# Side-chain variation in an antibody Fv modelled against a Vibrio globin

The target is a globin from Vibrio, with the sequence: MSYGESFRASYDRCNIDEDFLTFFLQHFCSTNPRFAERFCGVDSEQQTKMLKASIILVQNAAENPYIRNNVKSLAKRHKEMNLNIKPEELVAWRESLLATVANFDPLFDDDIDQAWRATLELGIEIMSKHAID

The starting binder is an antibody Fv, with the sequences: VH: QVQLVQSGAEVKKPGASVKVSCKAFGYTFIWFFMHWVRQAPGQGLEWVGWIDPFNGETNYAQKFQGRVTMTRDTSISTAYMELSRLRSDDTAVYYCARFVAQYQRLDIWGQGTMVTVSS VL: DIQMTQSPSSVSASVGDRVTIACRASESSSSKVNWYQQRPGKAPQLLIYATDKLQSGVPSRFSGSGSGTDFTLTINSLQPEDFATYYCQQFDDNELTFGGGTKLEIK

Predicted complex (target, then binder):
């Protein structure tokens, strides 16, 4: 099974809903007090919506060139909001997402871990290219 | 394989303390809460508390507040439960178990550690 | 504070029988329950999660159902290895609660 096939199957099993996103947000916010101050405000509903959008953005960037214009629009909106995502924040985001997948995919193993990592790296690379212009 | 391996049986006198260890194998230790559950001879399962190994946060059952301390050492993927001021009714098998946040289940259990408290 | 009540506390049955074990939660806060099997002298093992999902490696003769506060575990066509104690469990308000257990004995 390819990484793309394993990723999609795992993504579907995770049922990325409010429980998934709440765990993800809580894990990410506990990583560093500065992340809590920057990303983890009092409106957790708005924050989980943004977090879900970031997952969908990265997934779509990796899987579908046709949606590339939408990815560029979302990446531009994040940049225009002056978020200034630093490398250590992106690493914390990725590792927190993987911790969440491990909790929400009943079939999680080393192969699923690698499938997610490969997909996330590709999506992040595509987003970085389009953000530069 | 994913497994939890606990320290060996302990015999203690009333008033003493005991510290049980639980070493995780085959998975990323800091990604899952660890629960401690005990079972007195012939009795059912009783929840003691949990620790989040990622940040060290704990939550204890009210019955054990002030007597239990849960810690971890992430460098060796090991969780600990210490119970102080032991009484004879603390005699039980103590289990560690991995908690999975989706559907809030205990999917992997340690083999158990018998703690006997007798004078 | 959720309390979990299992019934019966013990049941005697023969190989090949169908057995049903009940679990009642004092509140409807979770609406899902997990089931564990504990053979004599062994650690508990997860059997069913989210009320009706079989853990990997669990035979299809086991099934779970329920909603609200009332949940059941059913074993179709009992096998010798099924004679054990069964526990239901919920997690609510950061606390984990077990039912009192149901001991399934051979007759």

The site is largely helical. VH W31, in CDR-H1, lies against target L98, A99, A102 and F108 and forms a backbone hydrogen bond to target N103, while VH F32 rests on target A102 and N103. In CDR-H2, VH F54 meets target H27, S30 and T31. In CDR-H3, VH V100, A101 and Q102 gather around target N103 and between them reach target F23 and F104.

Residues are numbered sequentially along each chain, not by an antibody convention. All structures and outcomes described here are computed predictions that have not been verified by measurement.

## 1. VH Q102L and R105Y

Carrying VH Q102L and R105Y, the binder forms a far weaker predicted interaction than the starting design, which is the initial running best. VH Q102 pairs its backbone with that of target N103 and hydrogen-bonds to the backbone of target F104, whereas VH R105 has no consistent contact. The variant cannot be placed reliably on the target. Leucine's lack of a hydrogen-bonding side chain may contribute, but either change could be responsible.

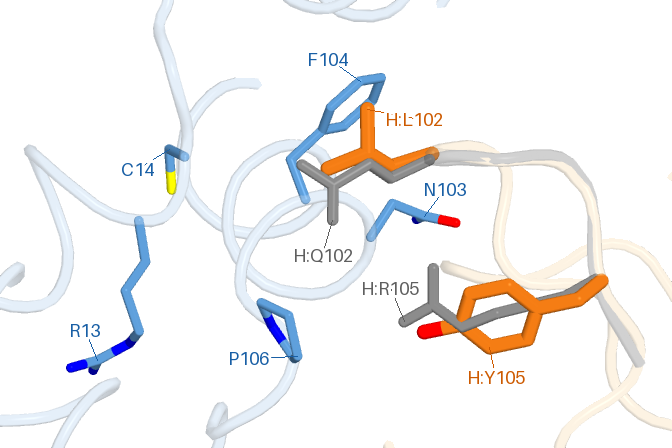
VH Q102L and R105Y are overlaid on the earlier pose near target N103, F104 and P106, with old side chains gray, new ones orange and target residues blue. Each close-up shows one of several predicted models, with close polar atoms joined by dashes; the description keeps to bonds found in a majority of the models.

## 2. VH Q102R

With VH Q102R, the binder is predicted to bind more readily. Arginine preserves glutamine's contacts with target N103 and F104, adds hydrogen bonds to the backbone of target R13 and C14, and lies against C14. Its greater length and guanidinium donors probably let it bridge these separate segments of the globin. This design becomes the running best.

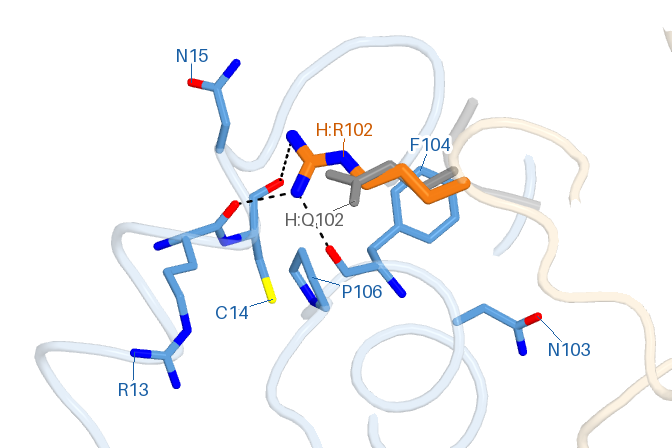
VH Q102R is shown with target R13, C14, N103 and F104.

## 3. VH W31V and F54P

Within the binder, VH W31V and F54P greatly decrease predicted affinity and are not kept. Valine is much smaller than the indole that covers target L98, A99, A102 and F108. Proline removes the aromatic ring beside target H27 and T31 and constrains the CDR-H2 backbone. No dependable binding mode emerges, and the two effects cannot be separated.

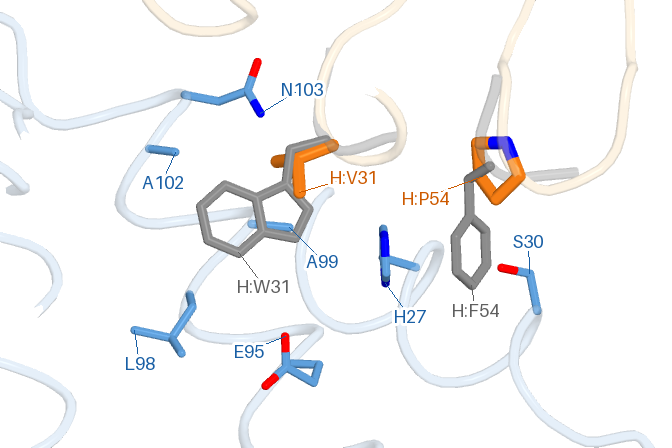
VH W31V and F54P are overlaid on the earlier pose beside target H27, S30, L98 and A102.

## 4. VH F32V, F54L and R102N

The VH F32V, F54L and R102N variant is modelled as a far weaker binder than the running best. It gives up aromatic rings facing target A102 and N103 on one side and target H27 and T31 on the other. Asparagine is also probably too short to span from target F104 to R13 as arginine does. The resulting complex is poorly defined, and the changes are dropped.

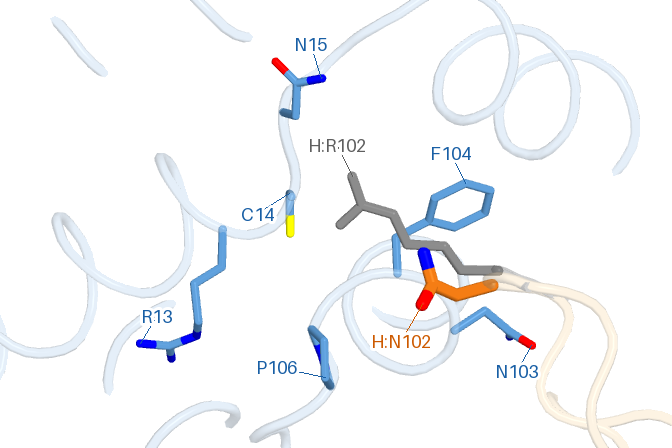
VH R102N is overlaid on the earlier pose near target R13, C14, N103 and F104.

## 5. VH F32Y and A101L

VH F32Y with A101L is predicted to be strongly unfavorable for binding and is not retained. In the running best, VH F32 contacts target A102 and N103, and VH A101 contacts target F23 and N103. The added hydroxyl or the branched leucine might fit poorly here, but the variant's position is too uncertain to show either.

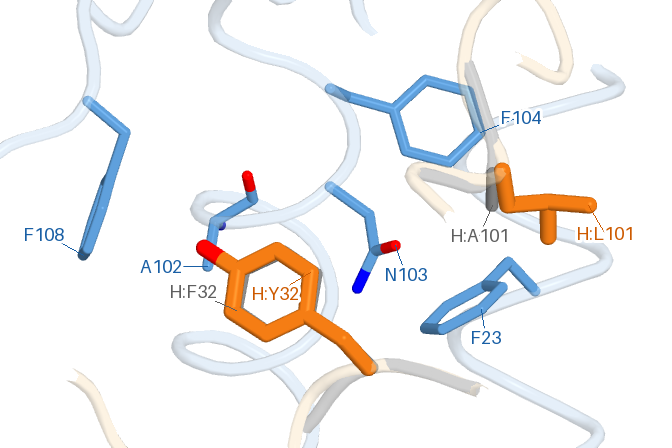
VH A101L and F32Y are overlaid on the earlier pose beside target F23, A102 and N103.

## 6. VH W31S and A101I

Carrying VH W31S and A101I, the binder forms a much weaker computed interaction, so the running best stands. Serine offers little to the nonpolar patch around target L98 and F108. Isoleucine branches close to the backbone, at a position that hydrogen-bonds to target N103. Either could explain why the model finds no clear arrangement.

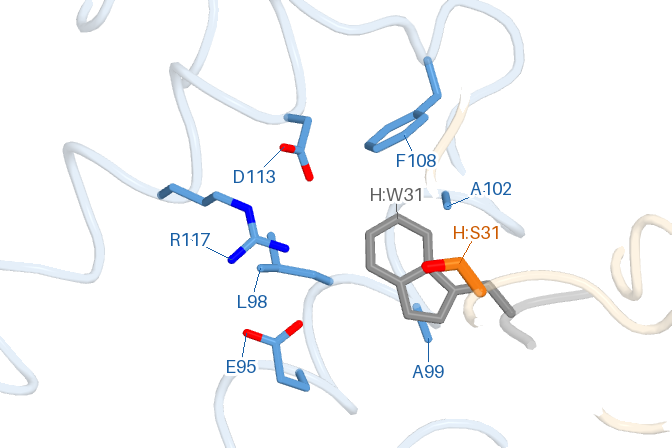
VH W31S is shown with target L98, A99, A102 and F108.

## 7. VH W31L, F99L and V100L

With VH W31L, F99L and V100L, the binder is expected to bind far less readily, and the set is discarded. Before the changes, VH W31 covers its nonpolar patch, VH V100 presses against target N103, and VH F99 only grazes that residue. Afterwards no contacts can be assigned reliably. All three positions remain hydrophobic, which suggests that shape also matters for at least one.

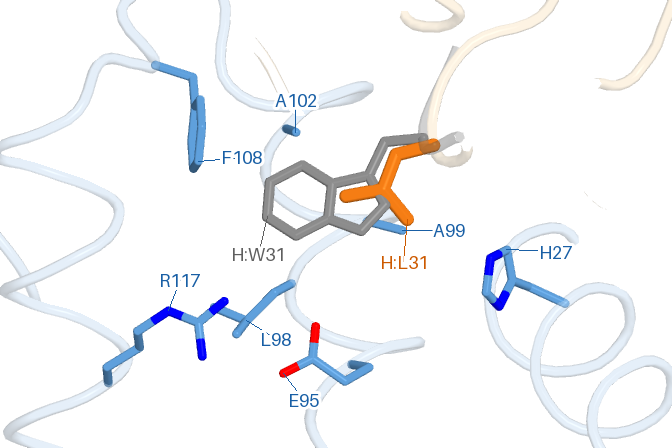
VH W31L is overlaid on the earlier pose near target L98, A99, A102 and F108.

## 8. VH R102E

The VH R102E change sharply decreases predicted affinity, so arginine stays. Arginine can donate hydrogen bonds to the backbone carbonyls of target R13, C14 and F104. Glutamate cannot, and would bring negative charge toward those oxygens. Although the variant has no settled placement, this reasoning also fits the intermediate standing of glutamine, a shorter, neutral donor.

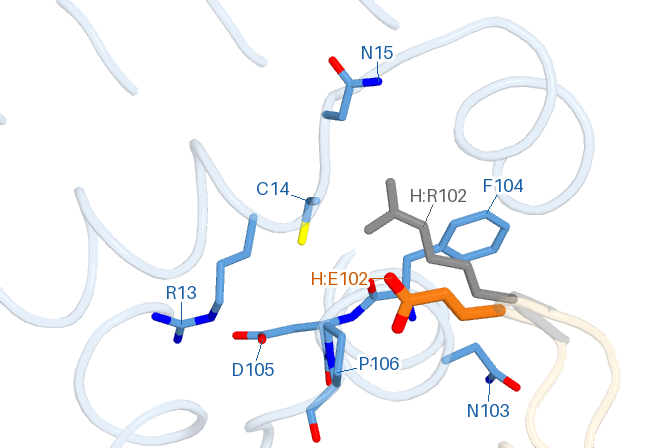
VH R102E is overlaid on the earlier pose near target R13, C14, F104 and D105.

## 9. VH V100T

The VH V100T variant is a far weaker predicted binder than the running best and is not kept. Valine sits against target N103, whereas threonine scarcely reaches it. Neighboring contacts also shift: VH A101 meets target F104, and VH R102 trades its bonds to the backbone of target R13 and F104 for one to the backbone of target N15 and a salt bridge with target D17. Replacing a methyl with a hydroxyl appears to unseat the loop, and the new contacts do not compensate.

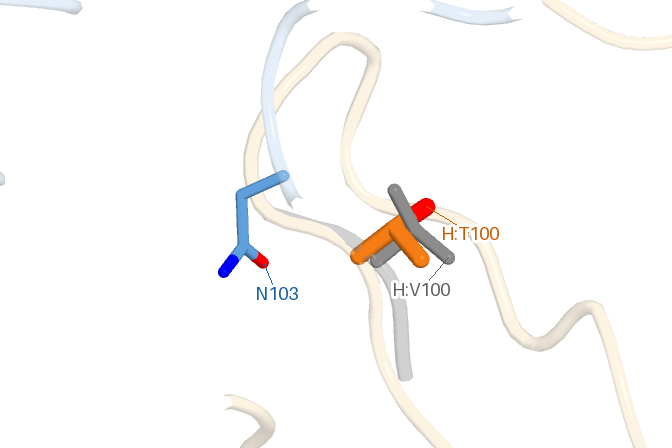
VH V100T is shown with target N103.

## 10. VH Y103S

VH Y103S is computed to be highly unfavorable for binding, so tyrosine remains. This CDR-H3 residue has no persistent contact with the target, yet without it the model cannot orient the binder with confidence. The contacts do not explain the result, although the ring may support the loop's conformation.

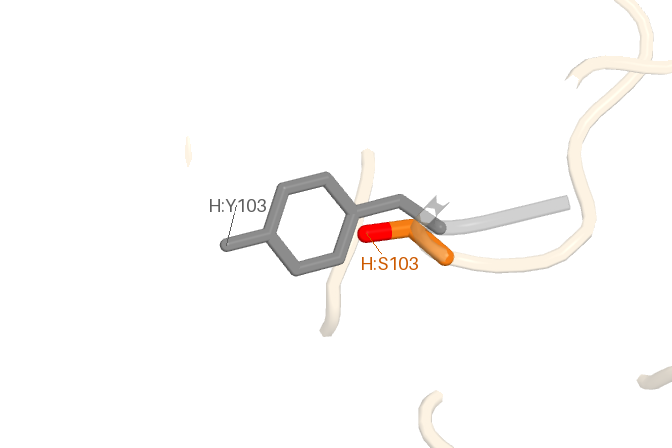
VH Y103S is shown with no target residue close enough to be drawn.

## 11. VH F32I and R105W

Carrying VH F32I and R105W, the binder forms a far weaker modelled interaction than the running best. Isoleucine replaces the flat ring against target A102 and N103, while tryptophan adds bulk at a CDR-H3 position with no regular target partner. The new interface is unresolved, so the loss cannot be assigned to either change, and neither is kept.

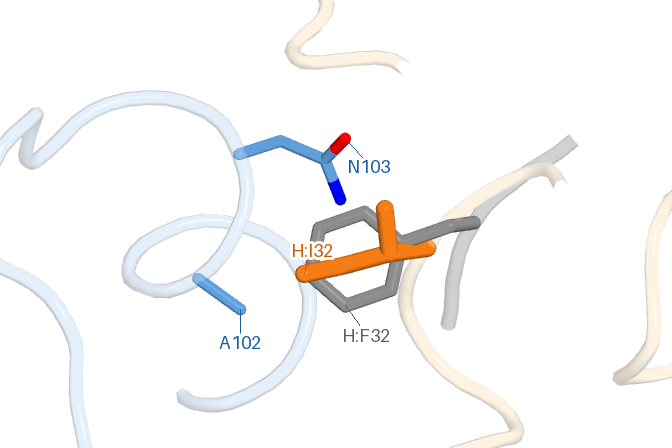
VH F32I is shown with target A102 and N103.

## 12. VH W31M

With VH W31M alone, the binder is predicted to bind much less readily. Tryptophan spans target L98, A99, A102 and F108, whereas methionine yields no trustworthy pose. A flexible hydrophobic chain apparently cannot substitute for the broad, rigid indole, which is consistent with the earlier valine, serine and leucine combinations. Tryptophan is retained.

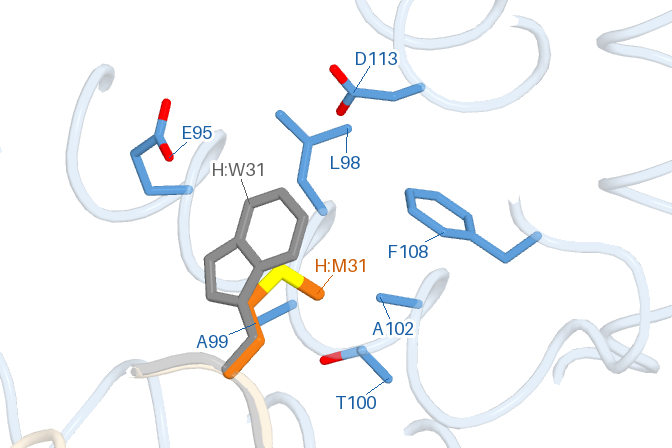
VH W31M is overlaid on the earlier pose beside target L98, A99, A102 and F108.

## 13. VH I30T and V100I with VL E95K

Together, VH I30T, VH V100I and VL E95K increase predicted affinity, and all three enter the running best. Neither VH position 30 in CDR-H1 nor VL position 95 in CDR-L3 engages the target consistently, before or after. VH I100 rests on target N103 as valine did, keeping a nonpolar, β-branched shape with an extra carbon. Fuller packing is plausible, but indirect effects of the other changes cannot be excluded.

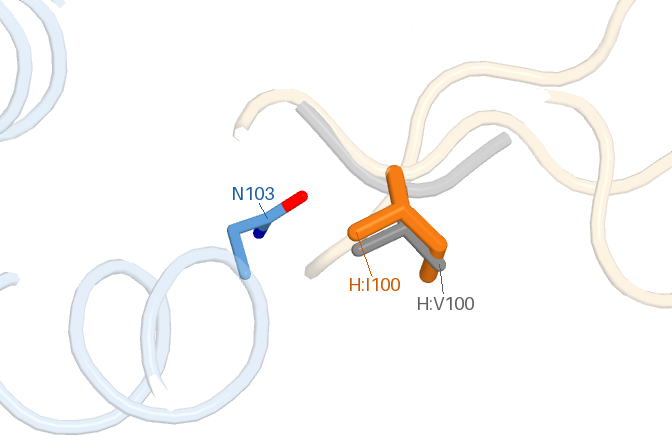
VH V100I is shown with target N103.

## 14. VH F54V and A101Y

The VH F54V and A101Y variant is a stronger predicted binder and becomes the running best. VH V54 still meets target H27, S30 and T31, so these contacts do not require a ring. VH Y101 keeps alanine's contacts with target F23, N103 and F104, including the backbone hydrogen bond. Its flat ring may suit the two phenylalanines better than alanine, leucine or isoleucine, although none of these substitutions is tested alone.

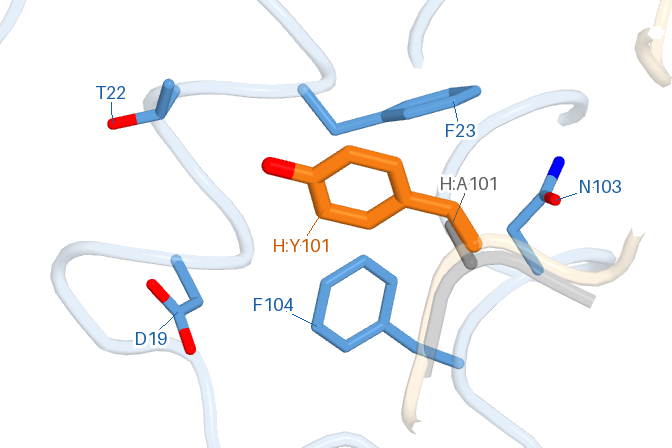
VH A101Y is shown with target D19, T22, F23, N103 and F104.

## 15. VH W31D, F32S and F99S

The combination of VH W31D, F32S and F99S is predicted to be very unfavorable and is not carried forward. Small polar groups replace the CDR-H1 rings around target A102 and the CDR-H3 ring that brushes target N103. No credible complex results, probably reflecting lost nonpolar packing and perhaps the cost of placing a charge against the patch at target L98 and F108.

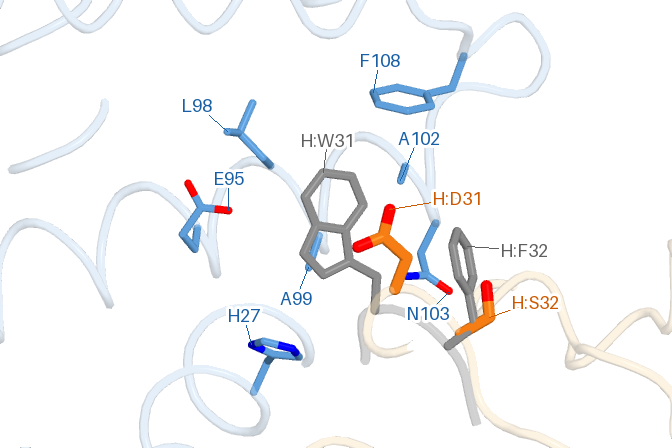
VH W31D and F32S are overlaid on the earlier pose near target L98, A102, N103 and F108.

## 16. VH Y101L and R102F with VL Y49A

Carrying VH Y101L, VH R102F and VL Y49A, the binder forms a much weaker predicted interaction, and the running best is unchanged. Leucine removes the ring beside target F23 and F104, and phenylalanine cannot reproduce arginine's hydrogen bonds to the backbone of target R13 and F104. The framework residue VL Y49 makes only glancing contact with target P106. The variant's geometry is uncertain, as is each change's share of the loss.

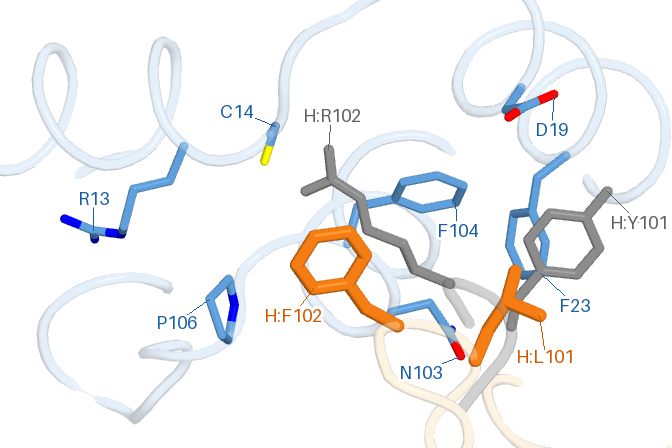
VH Y101L and R102F are shown with target R13, F23, N103 and F104.

## 17. VH D52N, Y101F and R105N

With VH D52N, Y101F and R105N, the binder is expected to bind about as before, and the running best stands. In CDR-H2, VH N52 turns a marginal contact with target S30 into a hydrogen bond, while VH N105 loses arginine's faint contact with target P106. VH F101 keeps tyrosine's contacts with target F23, N103 and F104. The hydroxyl therefore seems dispensable, although opposing effects could cancel.

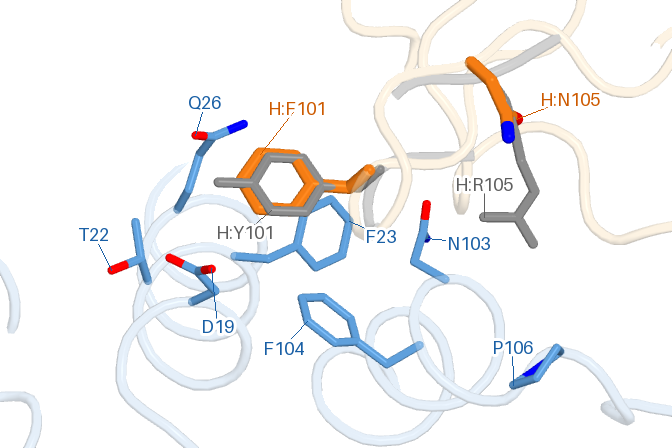
VH Y101F and R105N are shown with target F23, N103, F104 and P106.

## The best design and what the predictions favor

Design 14 is the best overall and is predicted to bind far more strongly than the starting design, with a confidently modelled interface. It carries VH I30T, F54V, V100I, A101Y and Q102R, together with VL E95K.

Its sequences are: VH: QVQLVQSGAEVKKPGASVKVSCKAFGYTFTWFFMHWVRQAPGQGLEWVGWIDPVNGETNYAQKFQGRVTMTRDTSISTAYMELSRLRSDDTAVYYCARFIYRYQRLDIWGQGTMVTVSS VL: DIQMTQSPSSVSASVGDRVTIACRASESSSSKVNWYQQRPGKAPQLLIYATDKLQSGVPSRFSGSGSGTDFTLTINSLQPEDFATYYCQQFDDNKLTFGGGTKLEIK

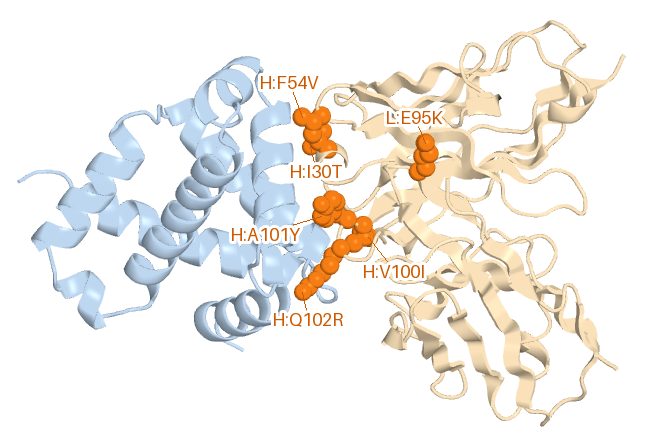
The final complex is shown with the target pale blue, the binder pale orange and side chains that differ from the start as orange spheres.

The predictions favor an interface in which CDR-H1 and CDR-H3 enclose target N103 through packing and backbone hydrogen bonds. Single changes give the clearest preferences: tryptophan at VH 31 for the nonpolar patch, arginine at VH 102 as a long donor to the target backbone, and a nonpolar side chain at VH 100, where valine and isoleucine both serve. Tyrosine at VH 103 is also favored despite lacking a regular target contact.

Combined changes more tentatively support phenylalanine at VH 32 and an aromatic ring at VH 101, against target F23 and F104. Valine suffices at VH 54, beside VH N55, which rests on target S30 in the final model.

The predictions disfavor a smaller side chain at VH 31, negative charge at VH 102, polar threonine at VH 100 and serine at VH 103.